The binder covers a largely acidic surface on a HicB family antitoxin from Bacteroidota, spanning an exposed strand edge, neighbouring loops and the face of a helix. It is an antibody Fv.

Target sequence: MAKNTLQKESNSISLNVQVALFQEDGIWVAYCPALEVSSYGDDEHDAKNAFEEAIGIFLSETERKGTLEKYLLKLGWQLQQKPKPMYNQPHRSLQQNRRLLKKSPRIYNERIAIPVA

Starting design: VH: EVQLVESGGALVQPGRSLRLSCAASGFTFSKYKMHWVRQAPGKGLEWVSGIKYDGDTIGYADSVKGRFTISRDNAKNSLYLQVNSLRAEDTALYYCVKKSGFGIIALGGSINVFYWGQGTLVTVSS VL: DIVMTQFPLSLPVTPGEPASISCRSSQSLSGSSRFIKVDWYLQKPGQSPQLLIYLVSNRASGVPDRFSGSGSGTDFTLKISRVEAEDVGVYYCMQRYTPRTFGQGTRLEIK

Folding the sequences together gives this model.
């Protein structure tokens, strides 16, 4: 069972989020409720690739600006200290999004890590 | 950084053939669709062909069907366009194009991931 | 193929004035979709094209808010609320249904 988590390591940030993938009006959509990130493509590979690029930019820009944690907290992410510090998002699950589930999405886990200087 | 470097353009007589190449770097080439777009001197843009990640052809413009063949070599990070039976109207700068989708992040803003090379010039003249 | 027809083809503009470029498709592109695959590109002198607007009305990253897009059916419009010198170039609309086609281009120049 995948969880929405973000963990800072010594030299990297690791993110794991659930993503809903569906087609709407001839456009493929990849949507992550935990981060409120959407991406679009003419097919599913385009949408997934755009999502990975969007998340990478989000992480690198918010880390560079020092705003990542503030943003996560604003979206309802919670810091759990044990056994190691880790942010998680318990309230923006795909399973509780009735409007999204009506679109019969395919759900997958997106795992992204970026280096931190 | 994403780099797309085209080569293989030349001055040739009508009816001849060329093979255009595009060397890609700075991204995982095998994950992306690739396209060729051309621009005749002083004219507008014309989409020529596209190819999917696995080598399946997206299609060809009607003006080049049966004469042009798009291909890729994911192991060499390279995109190709075989251009046969060249005509004067094929004279153009040929761009290699990387495209994916569009993204919107909660910070406000959108992300576009379109990259174009500098082009390689094909001139068909008697 | 779906033909995209732009007008005007040449658009001289005084700096600070608005500009409007129209694009008409040979068949309707709107159906029931709120996602219409029409994009706008700018090719500045000596440069490769760059994306301005995607899916009719969405500005690409880094594009100033003086640029806006609208349209449905067969008629699509790009507007610039206040033209600046850096806006000089050729503007293209493009449809991404099958196969992809560009309009002929509109050359925007400062007069």
């Amino acid at each position: 069972m995948a969880k929405n988590t973000l963990q800072k390591e010594s030299n990297s940030i690791s993110l794991n989020v659930q993503v809903a993938l569906f087609q709407e009006d001839g456009i493929w959509v990849a949507y992550c409720p935990a981060l409120e990130v959407s991406s679009y493509g003419d097919d599913e590979h385009d949408a997934k690739n755009a999502f990975e690029e969007a998340i990478g930019i989000f992480l690198s820009e918010t880390e560079r600006k020092g705003t990542l944690e503030k943003y996560l907290l604003k979206l309802g992410w919670q810091l759990q200290q044990k056994p190691k510090p880790m942010y998680n998002q318990p309230h923006r699950s795909l399973q509780q999004n009735r409007r999204l589930l009506k679109k019969s999405p395919r759900i997958y886990n997106e795992r992204i890590a970026i280096p931190v200087a | 950084e994403v780099q797309l470097v085209e080569s293989g353009g030349a001055l040739v007589q009508p009816g001849r053939s060329l093979r255009l190449s595009c060397a890609a770097s700075g991204f995982t080439f095998s994950k992306y669709k690739m396209h060729w777009v051309r621009q005749a001197p002083g004219k507008g843009l014309e989409w020529v062909s596209g190819i999917k990640y696995d080598g399946d052809t997206i299609g060809y413009a009607d003006s080049v069907k049966g004469r042009f063949t798009i291909s890729r070599d994911n192991a060499k990070n390279s995109l190709y366009l075989q251009v046969n039976s060249l005509r004067a109207e094929d004279t153009a700068l040929y761009y290699c194009v990387k495209k994916s989708g569009f993204g919107i992040i909660a910070l406000g803003g959108s992300i576009n991931v379109f990259y174009w090379g500098q082009g390689t010039l094909v001139t068909v003249s008697s | 193929d779906i033909v995209m027809t732009q007008f005007p083809l040449s658009l001289p503009v005084t700096p600070g004035e608005p500009a409007s470029i129209s694009c008409r498709s040979s068949q309707s592109l709107s159906g029931s979709s709120r996602f219409i695959k029409v994009d706008w590109y700018l090719q500045k002198p000596g440069q490769s094209p760059q994306l301005l607007i995607y899916l009719v009305s969405n500005r690409a990253s880094g594009v100033p808010d003086r640029f806006s897009g609208s349209g449905s059916g067969t008629d699509f419009t790009l507007k610039i609320s206040r033209v600046e010198a850096e806006d000089v170039g050729v503007y293209y609309c493009m449809q991404r249904y099958t196969p992809r086609t560009f309009g002929q281009g509109t050359r925007l120049e400062i007069k």

The structures and outcomes here reflect how a computer model sees the interface, and none comes from an experiment. Numbering runs sequentially along each chain. H: and L: mark the binder's heavy and light chains, and residues without a prefix belong to the target.

At the start, CDR-H3 pairs its backbone with Glu36, Ser38 and Tyr40 along the strand edge. Lysines and arginines from both chains meet the surrounding acids, and CDR-L1 rests against Glu24 and Ile27.

What does L:L55I do in CDR-L2?

It is predicted to be neutral, so the starting design remains the running best. H-bonding is open to neither side chain: L:Leu55 only grazes Ile27, and the isoleucine packs against it. That slightly closer fit brings no evident gain.

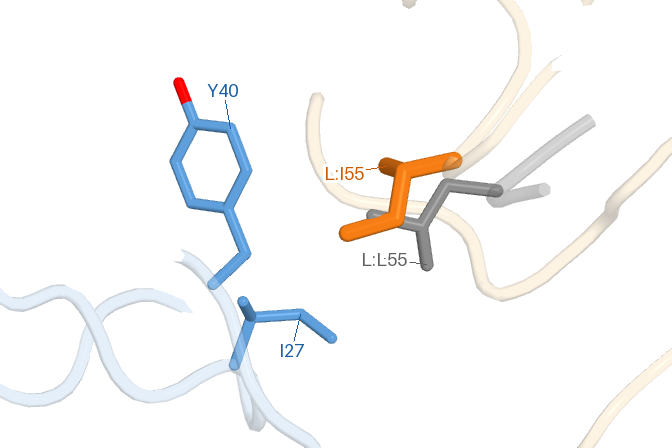
L:L55I beside Ile27 and Tyr40, with the old side chain gray, the new one orange and the target's residues blue. The close-ups each come from a single predicted structure, whose polar contacts are dashed; some don't hold up in repeat predictions, and the text doesn't count them.

How do H:G101N and L:R96F fare together?

They rank about level with the running best and are not kept. H:Gly101 in CDR-H3 has only glancing contacts, whereas the asparagine packs and hydrogen bonds with Tyr40. In CDR-L3, L:Arg96 trades its salt bridge to Asp42 for phenylalanine packing on Tyr40. The pose shifts, and H:Phe102 loses its backbone bond to Tyr40 while settling against Glu53 and Ala54. Gains and losses may simply cancel.

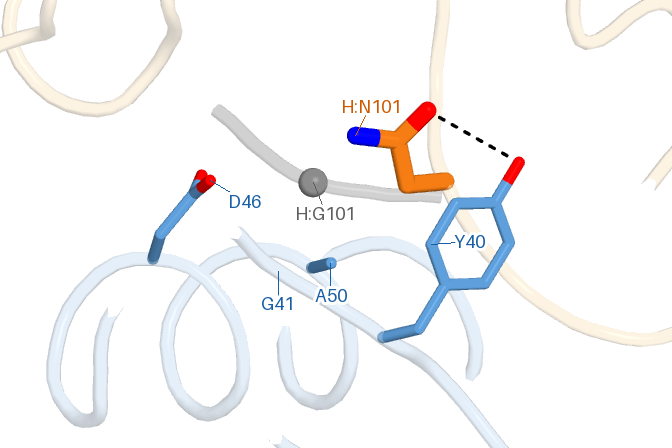
H:G101N with Tyr40, Gly41, Asp46 and Ala50.

What comes of pairing H:K33R with L:R34Y?

The design ranks worse, and both changes are dropped. In CDR-H1, arginine reproduces the salt bridges that H:Lys33 makes with Asp43 and Asp46. In CDR-L1, L:Arg34 has a salt bridge to Glu24 and a backbone hydrogen bond to Asp25, but tyrosine finds no lasting contact. Removing a positive charge beside this acidic patch is the likelier cause, though neither change is tested alone.

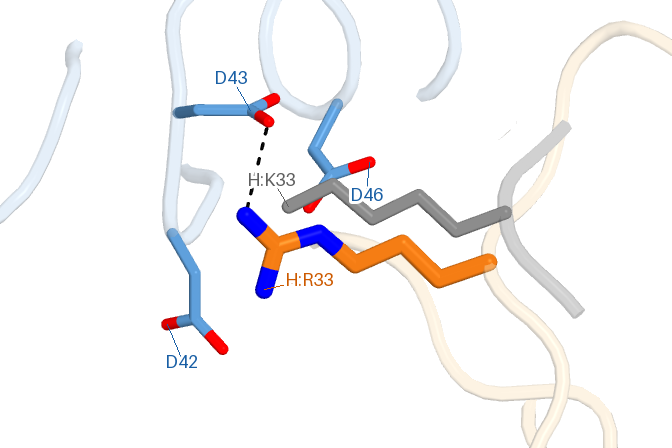
H:K33R with Asp42, Asp43 and Asp46.

Where do H:Y53H and H:V113T leave the design?

It scores above the running best and takes its place, carrying both changes forward. In CDR-H2, histidine keeps the packing of H:Tyr53 on His45 but gives up its hydrogen bonds to Asp43 and Asp46. In CDR-H3, threonine packs on Glu53 as valine does, and its hydroxyl may suit a charged neighbour better. L:Leu55 also gains packing on Tyr40. These contacts do not clearly explain the improvement.

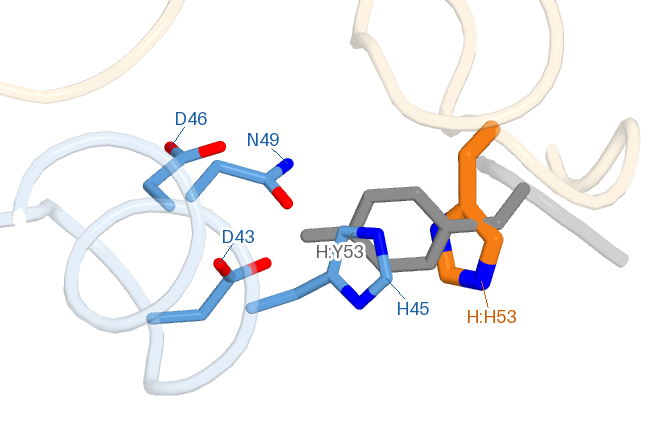
H:Y53H with Asp43, His45, Asp46 and Asn49.

What happens with H:K98R and H:G103S, both in CDR-H3?

Predicted affinity increases, and this design becomes the running best. Arginine preserves the salt bridge to Glu53. H:Gly103 only skims the strand and helix, while serine makes a backbone hydrogen bond with Ser38 and may steady the loop, being less flexible.

Nearby bonds rearrange too. H:Lys33 switches from Asp43 to Asp42, H:Lys52 reaches Asp43, and H:Ser100 bonds to Glu53, while H:Lys99 loses Asp42 and H:Phe102 loses its backbone bond to Tyr40. This trial cannot apportion the credit.

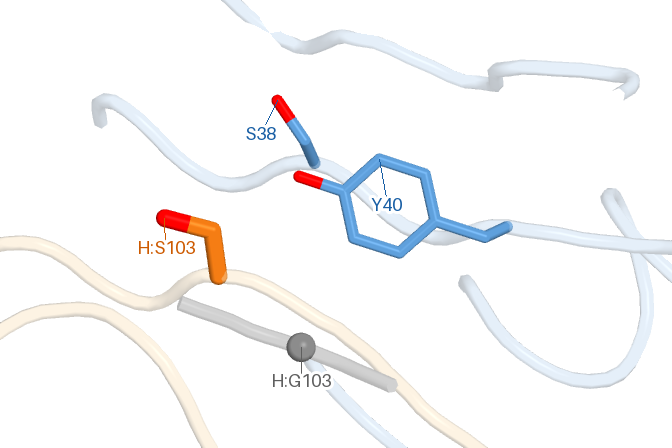
H:G103S with Ser38 and Tyr40, the old binder laid onto the new pose.

How does the design respond to H:I105F with L:F35K?

It ranks lower, so neither is retained. At H:105 in CDR-H3, phenylalanine keeps the isoleucine's backbone bond and packing with Glu36 and also reaches Tyr71. L:Phe35 in CDR-L1 lies across Glu24, Asp25, Ile27, Val29 and Tyr40, but lysine packs only on Asp25. L:Lys37 gains a hydrogen bond to the Gly26 backbone. The lost ring probably accounts for the decline: even among acids, a positive charge may not replace broad packing.

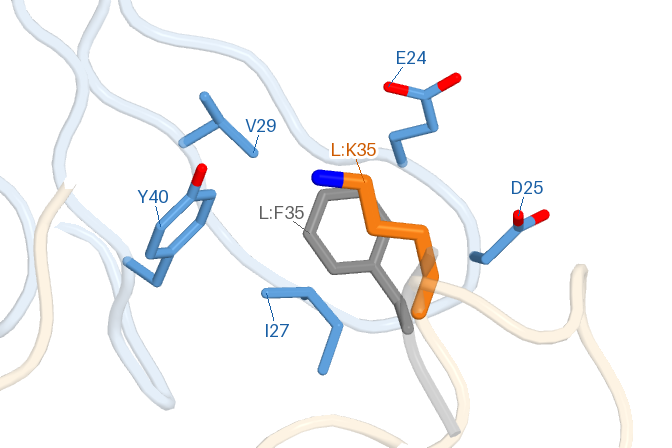
L:F35K with Glu24, Asp25, Ile27, Val29 and Tyr40.

What is the effect of H:G108F in CDR-H3?

This change is predicted to be beneficial and joins the running best. Glycine has no stable contact here, whereas phenylalanine packs against Phe58, Glu61, Thr62 and Tyr71. As the only change it earns the credit, plausibly by covering a partly aromatic helical surface that glycine leaves unused.

Elsewhere, H:Phe102 regains its backbone bond to Tyr40, H:Lys33 returns from Asp42 to Asp43, and H:Lys52 lets go of Asp43. His45 now hydrogen bonds with the H:Lys31 backbone instead of H:His53.

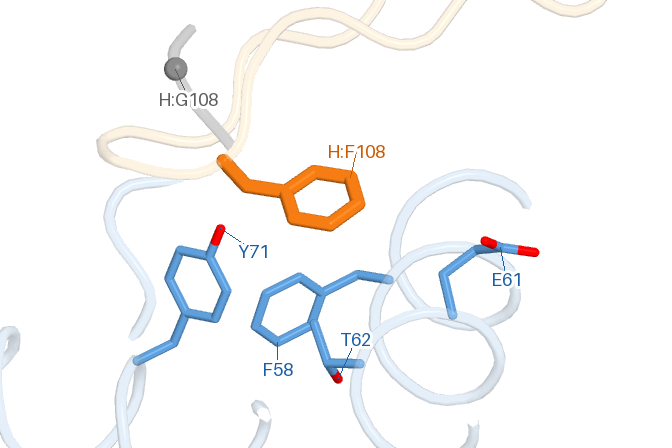
H:G108F with Phe58, Glu61, Thr62 and Tyr71, the old binder laid onto the new pose.

What follows from H:R98K together with L:S33G?

The ranking is essentially unchanged, and the running best stands. Lysine and arginine both form the salt bridge to Glu53, and L:33 in CDR-L1 hardly meets Asp25 as either serine or glycine. Either positive side chain seems adequate at H:98, which hints that H:G103S mattered more in the earlier pair.

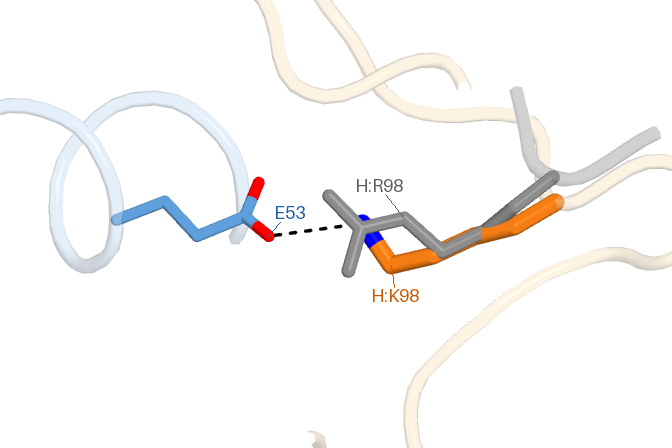
H:R98K with Glu53.

How does the combination of H:Y32L and H:I105P compare?

It scores far below the running best and is discarded. H:Tyr32 in CDR-H1 packs on Asn49 and Glu53 and hydrogen bonds to the latter, while leucine scarcely reaches either. H:Ile105, which now packs on Val37 and Phe58, gives way to a proline resting on Glu36.

The pose shifts: H:Ser103 loses its bond to Ser39, and the backbone bond to Tyr40 passes from H:Phe102 to H:Gly101. Proline lacks a backbone NH and restricts the chain's shape, so it may disturb the strand pairing, although both changes shed contacts.

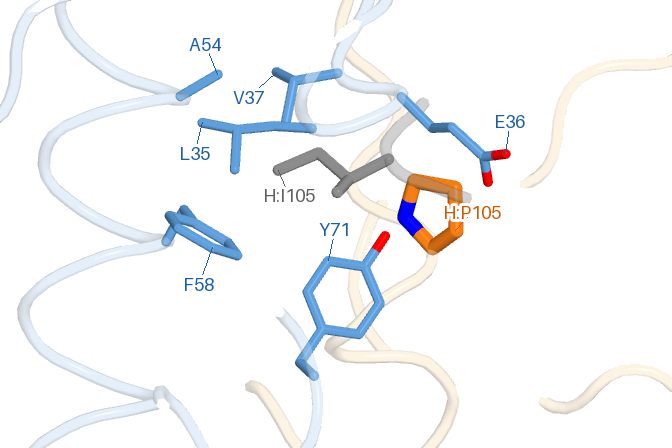
H:I105P with Glu36, Val37, Phe58 and neighbouring target residues.

What do H:S103I and L:F35L do as a pair?

Predicted affinity decreases, and both are left behind. In the running best, H:Ser103 hydrogen bonds to Ser39 and the Ala50 backbone. Isoleucine cannot supply that hydroxyl and packs on Ala50, Glu53 and Ala54 instead. It may crowd its neighbours, since H:Ile111 loses Ala54 and H:Thr113 loses its packing and hydrogen bond with Glu53. Meanwhile, leucine at L:35 retains only Glu24 from the ring's broad footprint. Either change could be responsible.

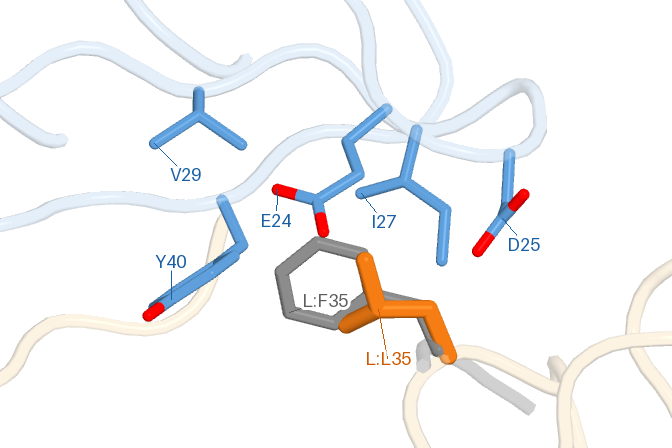
L:F35L with Glu24, Asp25, Ile27, Val29 and Tyr40.

Where does a design with H:G101D and H:I105L rank?

It lands about even with the running best, which stays. Aspartate packs on Ala50, which glycine only brushes, and leucine covers Val37 and Phe58 just as isoleucine does. Smaller exchanges include H:Ile111 reaching Phe58 and L:Lys37 leaving Asp42. Both positions appear tolerant of these substitutions, even with an acid added near an acidic surface.

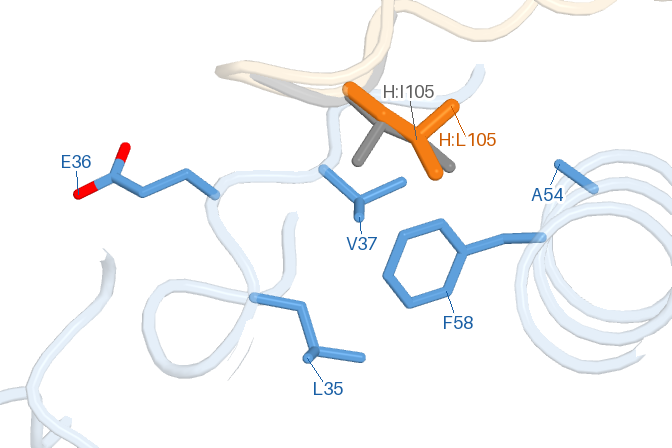
H:I105L with Val37, Ala54, Phe58 and neighbouring target residues.

What is the result of H:S103F with H:I111V?

The design ranks far worse and is set aside. Phenylalanine touches Ser39, Ala50, Glu53, Ala54 and Ile57, but forfeits the serine's hydrogen bonds. The shorter valine loses the hold of H:Ile111 on Ala54 and only just reaches Ile57. Both bulky replacements at H:103 thus accompany a decline, suggesting that the space between strand and helix suits a small residue, though each comes with another change.

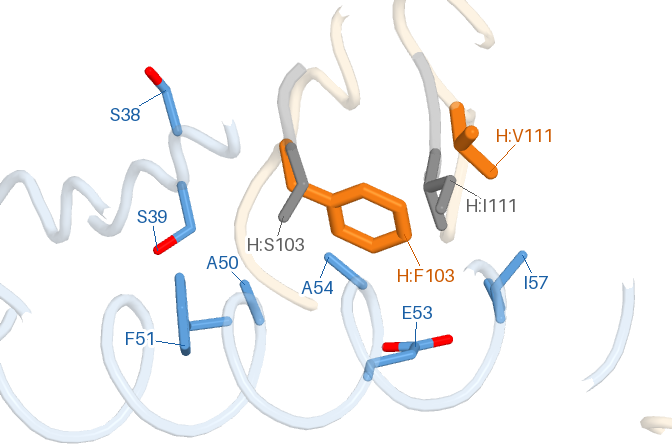
H:S103F and H:I111V with Ser39, Ala50, Glu53, Ala54, Ile57 and neighbouring target residues.

How do H:F102Y and H:I105F perform?

Together they are predicted to be neutral and are not adopted. Tyrosine keeps the backbone bond to Tyr40 and adds packing there. Phenylalanine at H:105 extends the contact from Val37 and Phe58 to Ala54 and Ile55, without apparent reward. Its acceptance here supports L:F35K as the costly member of the earlier pair.

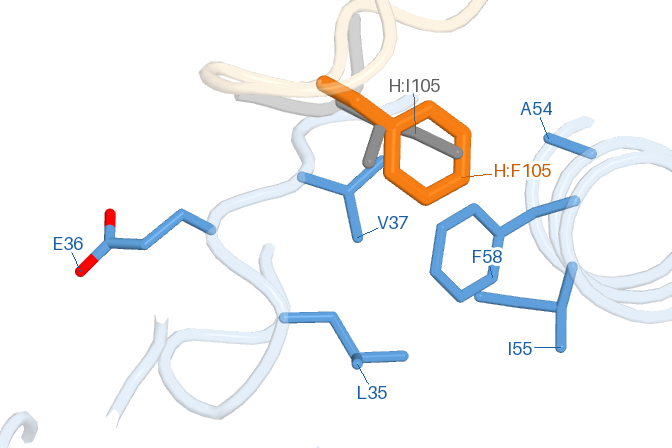
H:I105F with Val37, Ala54, Ile55, Phe58 and neighbouring target residues.

What do H:Y32N and L:S33G bring?

They leave the ranking much the same, and the running best holds. Asparagine loses the tyrosine's contacts with Glu53 and merely grazes Asn49, while L:33 stays marginal to Asp25. The contacts of H:Tyr32 therefore look dispensable. This points toward proline as the main problem in the H:Y32L and H:I105P trial, without proving it.

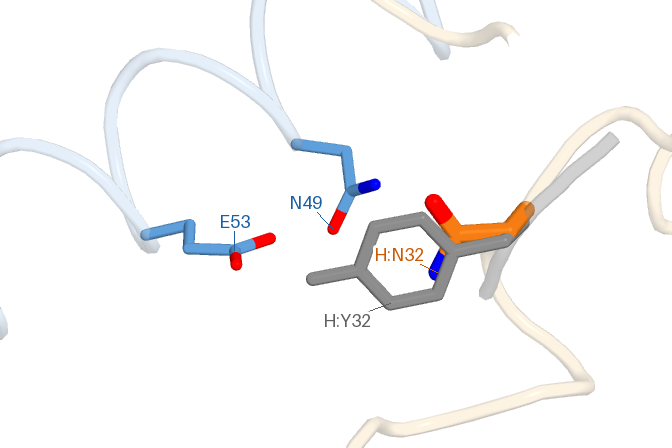
H:Y32N with Asn49 and Glu53.

The overall best design carries H:Y53H, H:K98R, H:G103S, H:G108F and H:V113T. It ranks far better than the start, and its interface is predicted with confidence.

Final design: VH: EVQLVESGGALVQPGRSLRLSCAASGFTFSKYKMHWVRQAPGKGLEWVSGIKHDGDTIGYADSVKGRFTISRDNAKNSLYLQVNSLRAEDTALYYCVRKSGFSIIALFGSINTFYWGQGTLVTVSS VL: DIVMTQFPLSLPVTPGEPASISCRSSQSLSGSSRFIKVDWYLQKPGQSPQLLIYLVSNRASGVPDRFSGSGSGTDFTLKISRVEAEDVGVYYCMQRYTPRTFGQGTRLEIK

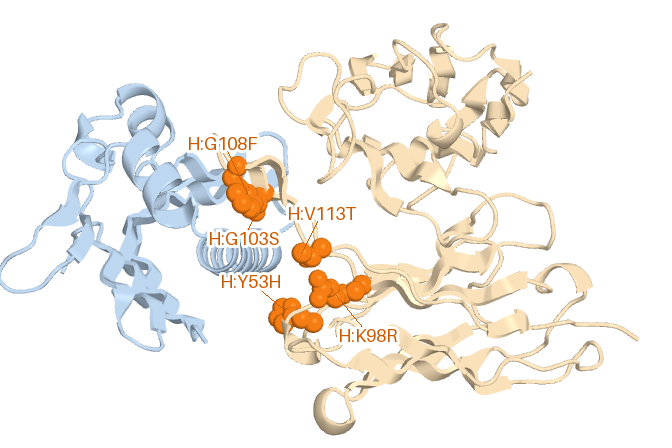
The whole final complex, with the target pale blue, the binder pale orange and the side chains that differ from the start as orange spheres.

What does this target want from a binder?

The predictions favor a CDR-H3 whose backbone pairs with Glu36, Ser38 and Tyr40 through H:106, H:104 and H:102. Around that pairing, they favor a small hydrogen-bonding serine at H:103, a hydrophobic side chain at H:105 (isoleucine, leucine or phenylalanine) and isoleucine at H:111 against Ala54 and Ile57. The clearest single gain is phenylalanine at H:108, covering Phe58 and Tyr71.

Beyond these, the favored design has an aromatic ring at L:35 and positive charges facing the acids: L:34 at Glu24, H:33 at Asp43 and Asp46, and H:98 at Glu53. Histidine at H:53 and threonine at H:113 are favored as a pair, while H:32, H:101, L:33 and L:55 show some latitude.

The predictions argue against proline at H:105, bulk at H:103, a shorter side chain at H:111, and loss of the L:34 charge or the L:35 ring. Each of those cautions is inferred from changes made in pairs.